Biochemist: The target is diphthamide biosynthesis protein 4 from Malassezia.

Target sequence: MDAYAILGVAPTASLVEIRAAYLQLARVHHPDKQSGRTTSAEDERIREINHAYETLRDEHTRAVYDQSRADLLRKHATRTLRISEEVDLDAFELVDTPSMHFRYPCRCGQAYLLTPAQLADGIRQVPCTGCSETILVTWTDDDE

Starting binder: QSSRRRRRRRRRLRLLRRAFLAIFEENMGEEYEEFAEEIDEDDDEAMMEMIARMAEEHPPFRRLYNIIRRAWRRVR

The predicted pose of the binder on its target:
């Protein structure tokens, strides 16, 4: 499970926000000092919270984690989805009604929709609006 | 035939630049005002230079800039 998701913070969160989220979760998920009893599910949850914080509290270990996380997300995006087709971005029609988006027709009669904001966020896998089919959007990156 | 393709490419370039500017304005409103006076949609070189500077100062916009630069290369 993603360390940011475990702590309930954005991946862009500051260390102050991460620490605050950790302390609040640690308080909530530990038994009352008077009770002292926990279930095995609660013990696992506490360990997850502690491990997530240890990963993110230090700038160096966080930077390593972020690189690994980006790598894993790329691998899962290419491995776990059943991609029915790879479609070059140039094959999409760019329309501005009702709002700016890329549109590619699906065999089911609906469409694949992709906004420029999603492209900026690095989204390359687009599900159809009407069925369970997913396509991979491709383009050539010009890194000069 | 080829003139239809050129018109489609120019329309695509304009729409992509509008999308970039709209997203930038939404996320960087005060800074957008500094660039808003430089907008001249009829001057492709000026627009591409402006967008390049905007993306250089704001790395999250780099991917969209690369897509726009690719579209411009196909128009030229």
């Amino acid at each position: 499970m993603d360390a940011y998701a475990i702590l309930g913070v954005a991946p862009t969160a500051s260390l102050v926000e991460i620490r605050a989220a950790y302390l609040q979760l640690a308080r909530v998920h530990h038994p009352d000092k008077q009770s002292g009893r926990t279930t095995s599910a609660e013990d696992e949850r506490i360990r997850e919270i502690n491990h997530a914080y240890e990963t993110l509290r230090d700038e160096h270990t966080r930077a390593v984690y972020d690189q690994s996380r980006a790598d894993l997300l790329r691998k899962h995006a290419t491995r776990t989805l059943r991609i029915s087709e790879e479609v070059d971005l140039d094959a999409f029609e760019l329309v501005d009604t009702p709002s700016m988006h890329f549109r590619y027709p699906c065999r089911c009669g609906q469409a694949y929709l992709l906004t420029p904001a999603q492209l900026a966020d690095g989204i390359r896998q687009v599900p159809c609006t009407g069925c369970s089919e997913t396509i991979l959007v491709t383009w050539t990156d010009d890194d000069e | 035939q080829s003139s239809r393709r050129r018109r489609r490419r120019r329309r695509r370039l304009r729409l992509l630049r509008r999308a970039f500017l709209a997203i930038f304005e939404e996320n960087m409103g005060e800074e957008y005002e500094e660039f808003a006076e430089e907008i001249d949609e009829d001057d492709d070189e000026a627009m591409m230079e402006m967008i390049a500077r905007m993306a250089e100062e704001h790395p999250p916009f780099r991917r969209l800039y690369n897509i726009i630069r690719r579209a411009w290369r196909r128009v030229r």

Structural biologist: All structures and binding effects here are computed, so they are presumably reasonable guesses, not measurements.

Biochemist: What does L64V do to binding?

Structural biologist: Predicted binding weakens. Leu64, in the binder's third helix, rests against the target's Pro116; with valine, no reliable pose emerges. The shorter side chain may not reach far enough in this setting.

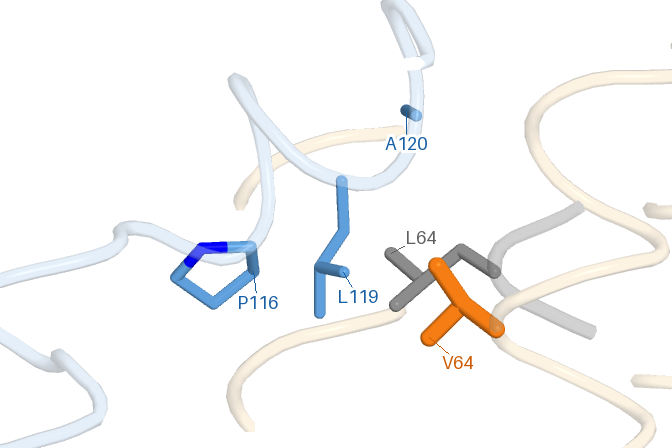
L64V near the target's Pro116, Leu119 and Ala120, with the old side chain gray, the new one orange and target residues blue. Each close-up shows one of several predicted models, with close polar atoms joined by dashes; only those that persist from model to model count as bonds in the text.

Biochemist: Rank A52R against the parent, our best design so far.

Structural biologist: They look equivalent in the predictions. Neither residue at this second-helix position steadily touches the target. The binder's Arg63 loses contact with the target's Trp139, at no apparent cost.

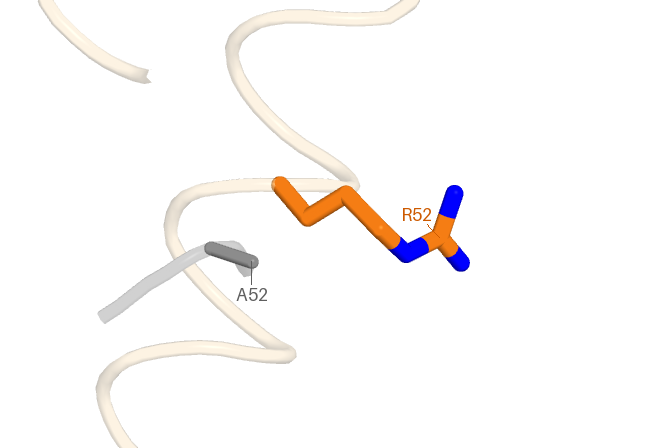
A52R, with no target residue close enough to draw.

Biochemist: Is L16P predicted to be an improvement?

Structural biologist: No, a step backward. Leu16, in the first helix, lies against the target's strand residues Leu94 and Phe102. The variant has no convincing placement, plausibly because proline disrupts the helix.

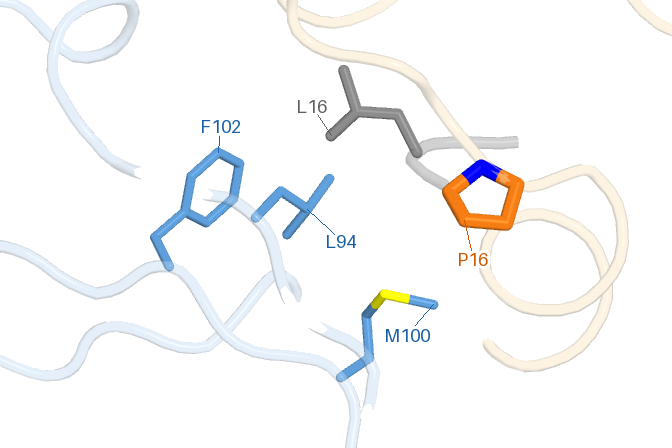
L16P near the target's Leu94, Met100 and Phe102.

Biochemist: N66R: keep or toss?

Structural biologist: Either; predicted binding is unaffected, so the parent stays. Asparagine and arginine alike only graze the target's Asp141, and the added charge finds no salt bridge.

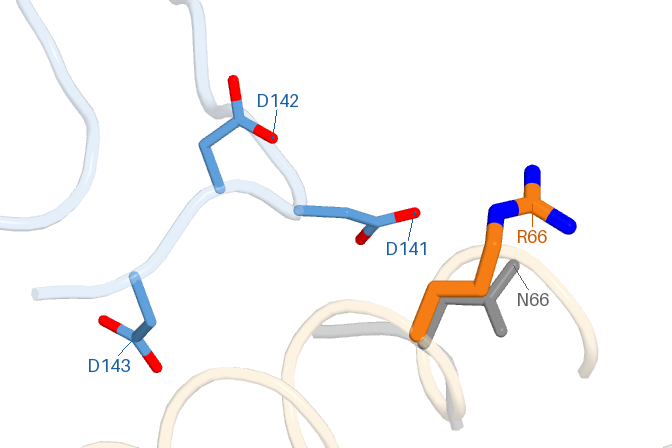
N66R near the target's Asp141, Asp142 and Asp143.

Biochemist: Does L64Y/R70Y tighten or loosen binding?

Structural biologist: Loosens it, by the look of the prediction, leaving no dependable pose. The parent's Leu64 meets the target's Pro116, and its Arg70 pairs with Asp88 and Asp90. Tyrosine may crowd the first site and lacks the charge for the second, but I can't separate the effects.

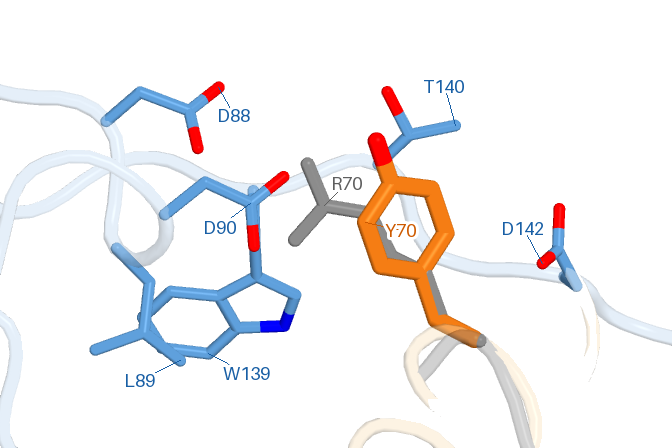
R70Y near the target's Asp88, Asp90 and Trp139.

Biochemist: What follows from I23N/R73E?

Structural biologist: Weaker predicted binding, with no trustworthy pose. Ile23, in the first helix, covers the target's Pro116 and Ala117, while Arg73, in the third, pairs with Asp142. Either polarity on a nonpolar patch or repulsion between acids could be responsible.

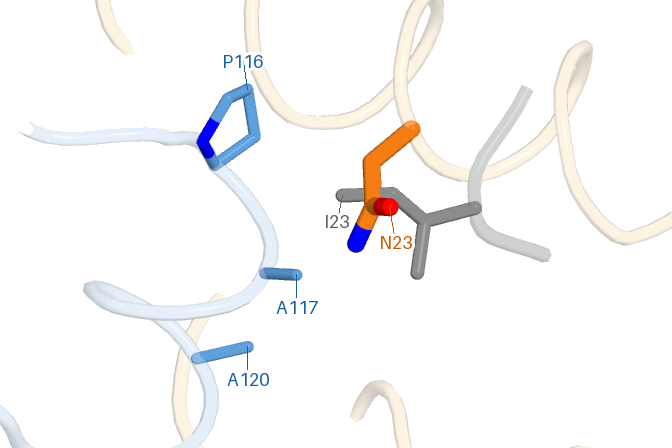
I23N near the target's Pro116, Ala117 and Ala120.

Biochemist: How does R18M/L64V rank against the parent?

Structural biologist: The parent is predicted to bind more strongly. Its Arg18 only brushes the target's Met100, and the variant cannot be placed reliably. L64V alone behaves likewise, so methionine evidently offers no rescue.

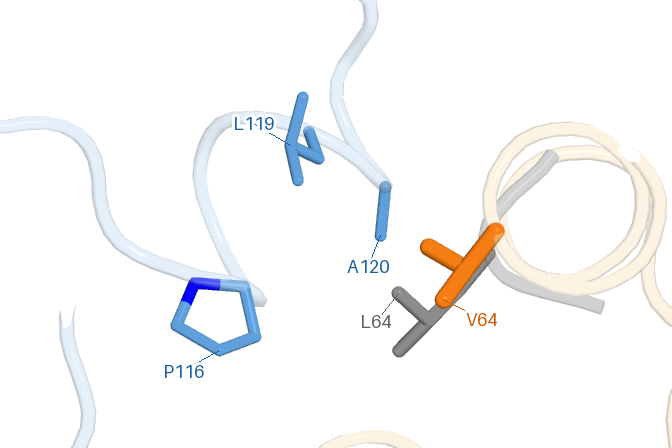
L64V near the target's Pro116, Leu119 and Ala120.

Biochemist: Should R12M/R70L improve on the parent?

Structural biologist: No, it is a predicted setback, without a credible pose. Arg12, in the first helix, hydrogen-bonds to the target's backbone at Leu89 and Phe92 and, like Arg70, forms a salt bridge with Asp90. Nonpolar replacements can do neither job, though each swap's share is unknown.

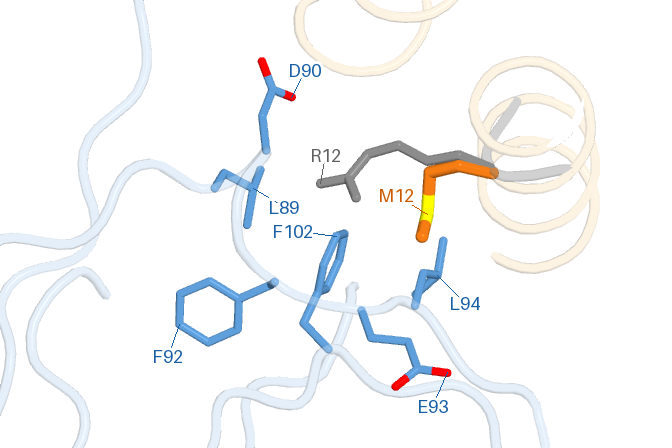
R12M near the target's Leu89, Asp90 and Phe92.

Biochemist: Keep or toss A22Q/N27R/L64V?

Structural biologist: Keep; predicted binding improves, making this the parent. In the first helix, Gln22 stays clear of the target, as alanine does, but Arg27 gains a salt bridge to Asp121 that asparagine lacks. Val64 meets the target's Ala120 instead of Pro116. The binder's Arg18 now pairs with Asp96, while Arg12 loses its bridge to Asp90 and Arg63 leaves Trp139. The new charge pairs may explain why valine now fits, but no swap earns sole credit.

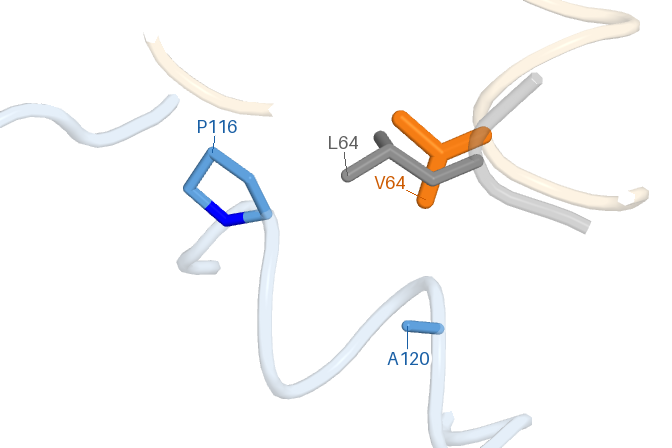
L64V near the target's Pro116 and Ala120.

Biochemist: Is binding tighter or looser with L16G/V64W?

Structural biologist: Looser, as modelled, and the pose is uncertain. Glycine removes the side chain touching the target's Leu94 and Phe102 and may destabilize the helix. Tryptophan may be too large where valine meets Ala120.

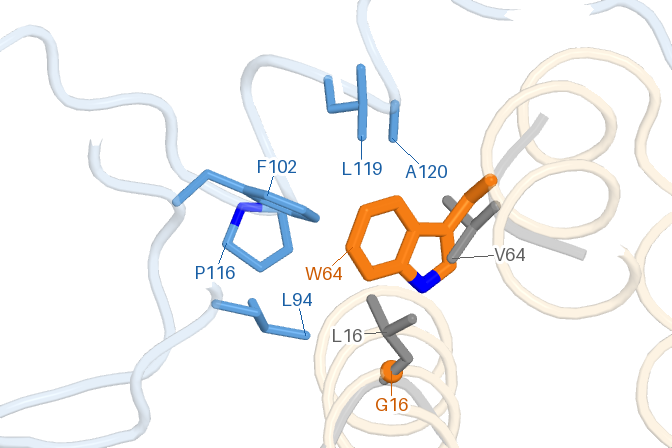
V64W and L16G near the target's Leu94, Phe102, Pro116 and Ala120.

Biochemist: What effect does L16F have?

Structural biologist: Predicted binding falls, and no clear pose remains. Phenylalanine is hydrophobic like leucine, so its ring is probably too bulky beside the target's Leu94 and Phe102.

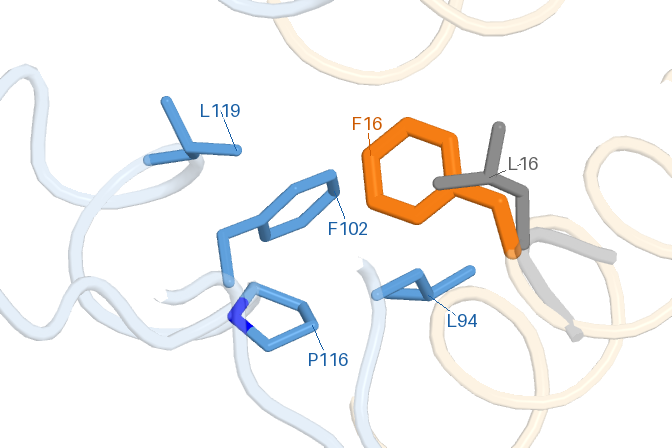
L16F near the target's Leu94 and Phe102.

Biochemist: Which ranks higher, R70M or the parent?

Structural biologist: Neither in the predictions, so the parent stands. Arginine's salt bridges to the target's Asp88 and Asp90 give way to methionine's glancing contact with Thr140 and Asp142. Those bridges seem dispensable in this parent.

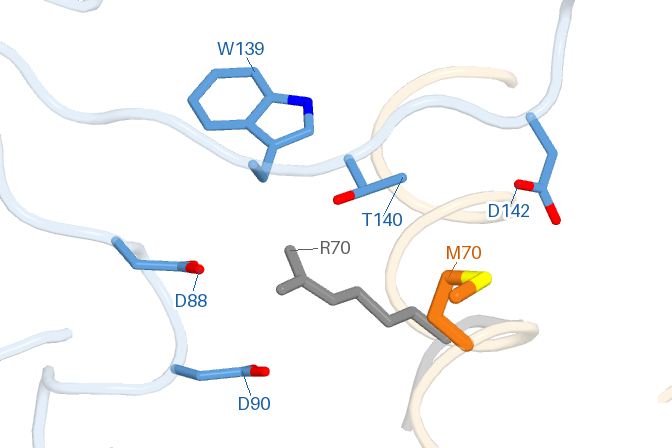
R70M near the target's Asp88, Asp90, Thr140 and Asp142.

Biochemist: Is I23L expected to be an improvement?

Structural biologist: Yes, a predicted improvement, and it becomes the parent. Isoleucine touches the target's Pro116 and Ala117, leucine just Ala117. The contacts don't explain the gain; leucine's greater preference for helices might.

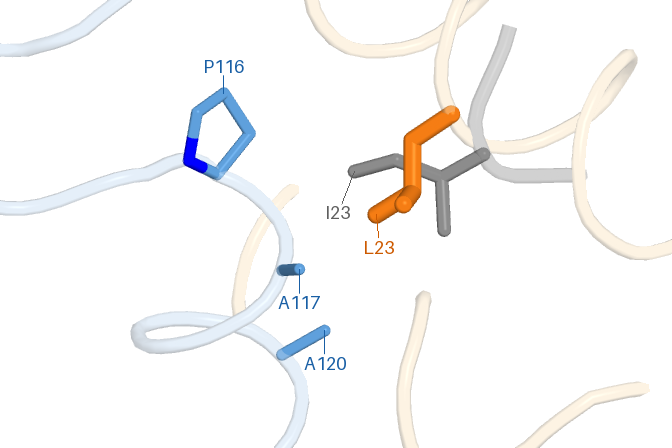
I23L near the target's Pro116, Ala117 and Ala120.

Biochemist: P60M/V64L: keep or toss?

Structural biologist: Either, as computed binding is about level; the parent stays. Pro60 and Val64 both sit against the target's Ala120. Met60 only skims it, and Leu64 skims Pro116 and Leu119, while the binder's Arg70 picks up Thr140. Longer side chains seem to add nothing here.

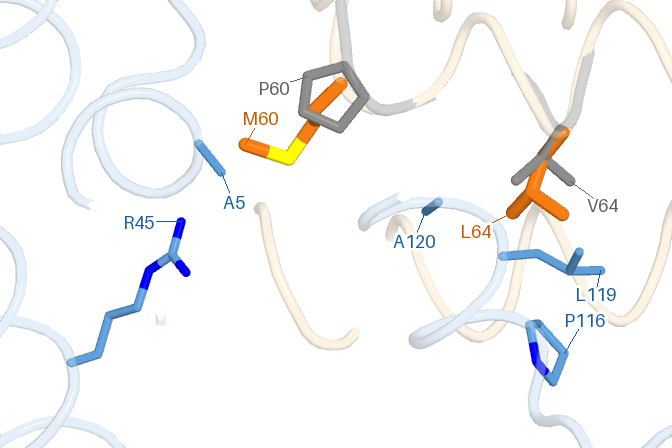
V64L and P60M near the target's Pro116, Leu119 and Ala120.

Biochemist: Does R12K/N66H tighten or loosen things?

Structural biologist: The prediction points to loosening. Lys12 loses arginine's hydrogen bonds to the target's Leu89 and Phe92 backbone, only brushing Asp90, Phe92 and Leu94. Position 66 makes no steady contact before or after, so I suspect lysine: it keeps the charge but lacks arginine's broad hydrogen-bonding head.

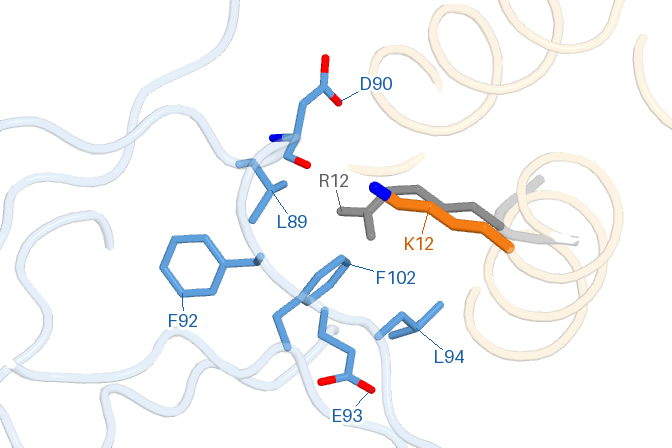
R12K near the target's Leu89, Asp90 and Phe92.

Biochemist: What consequence does W72Y have?

Structural biologist: Essentially none for predicted binding, and the parent is retained. Neither ring at this third-helix position makes lasting contact with the target.

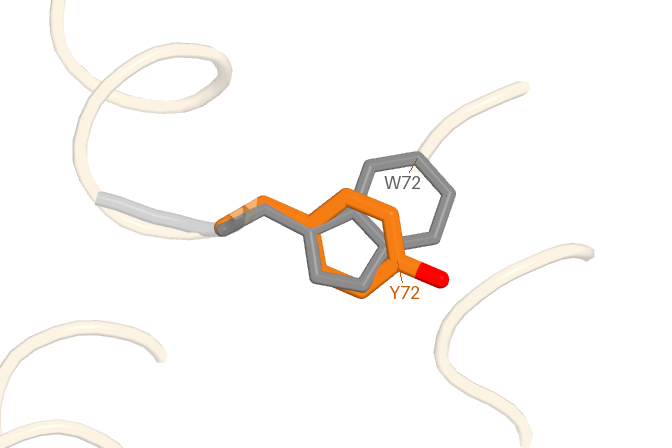
W72Y, with no target residue close enough to draw.

Biochemist: Rank L16A/I67V against the parent.

Structural biologist: The variant is predicted to bind more strongly and is carried forward. Ala16 gives up leucine's packing against the target's Leu94 and Phe102, just grazing Leu94. In the third helix, Ile67 touches the target's Leu89, Leu119 and Trp139, whereas Val67 meets Leu89 and Phe102. The binder's Arg63, Arg69 and Arg74 gain packing against Leu119, Asp143 and Asp90, respectively. Trimming both side chains may let the helices settle closer, with alanine preserving helical structure better than glycine or proline. Neither swap appears alone.

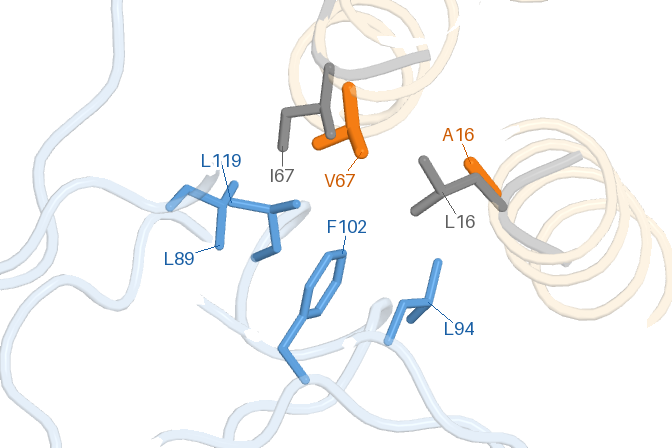
I67V and L16A near the target's Leu89, Leu94, Phe102 and Leu119.

Biochemist: Which design is best overall?

Structural biologist: That one, carrying L16A/A22Q/I23L/N27R/L64V/I67V. Its modelled interface is confident, and its predicted binding is far better than the starting binder's.

Final binder: QSSRRRRRRRRRLRLARRAFLQLFEERMGEEYEEFAEEIDEDDDEAMMEMIARMAEEHPPFRRVYNVIRRAWRRVR

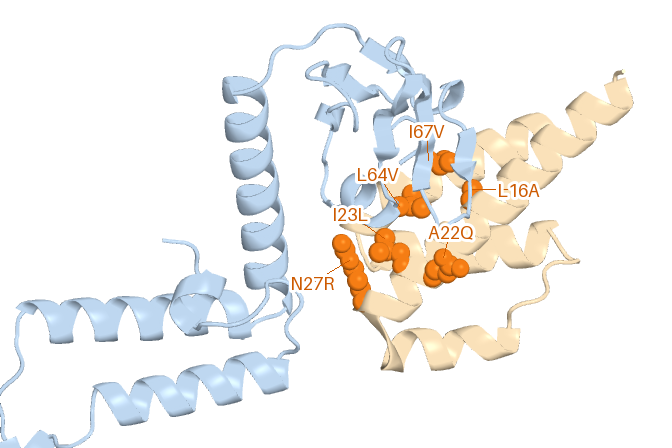
The final complex, with the target pale blue, the binder pale orange and side chains that differ from the start as orange spheres.

Biochemist: What does this target want from a binder?

Structural biologist: The predictions favor compact nonpolar side chains on the first and third helices. The binder's Leu15, Ala19, Leu23, Pro60, Val64 and Val67 cover a surface that includes the target's Leu89, Leu94, Met100, Phe102, Pro116, Ala117, Leu119 and Ala120. Small residues depend on context: Ala16 succeeds alongside Val67, and Val64 only once Gln22 and Arg27 are present.

Around that surface, they favor arginines. The binder's Arg12 and Arg63 hydrogen-bond to the target's backbone, while Arg18, Arg27, Arg69 and Arg74 pair with Asp96, Asp121, Asp143 and Asp90, respectively. Arg70 also reaches Asp90 but seems replaceable, and positions 52, 66 and 72 appear to matter little.

Avoid proline or phenylalanine at binder position 16. On the less certain evidence of combined swaps, the predictions also disfavor glycine at 16, aromatic rings at 64, asparagine at 23, glutamate at 73 and replacing Arg12, even with lysine.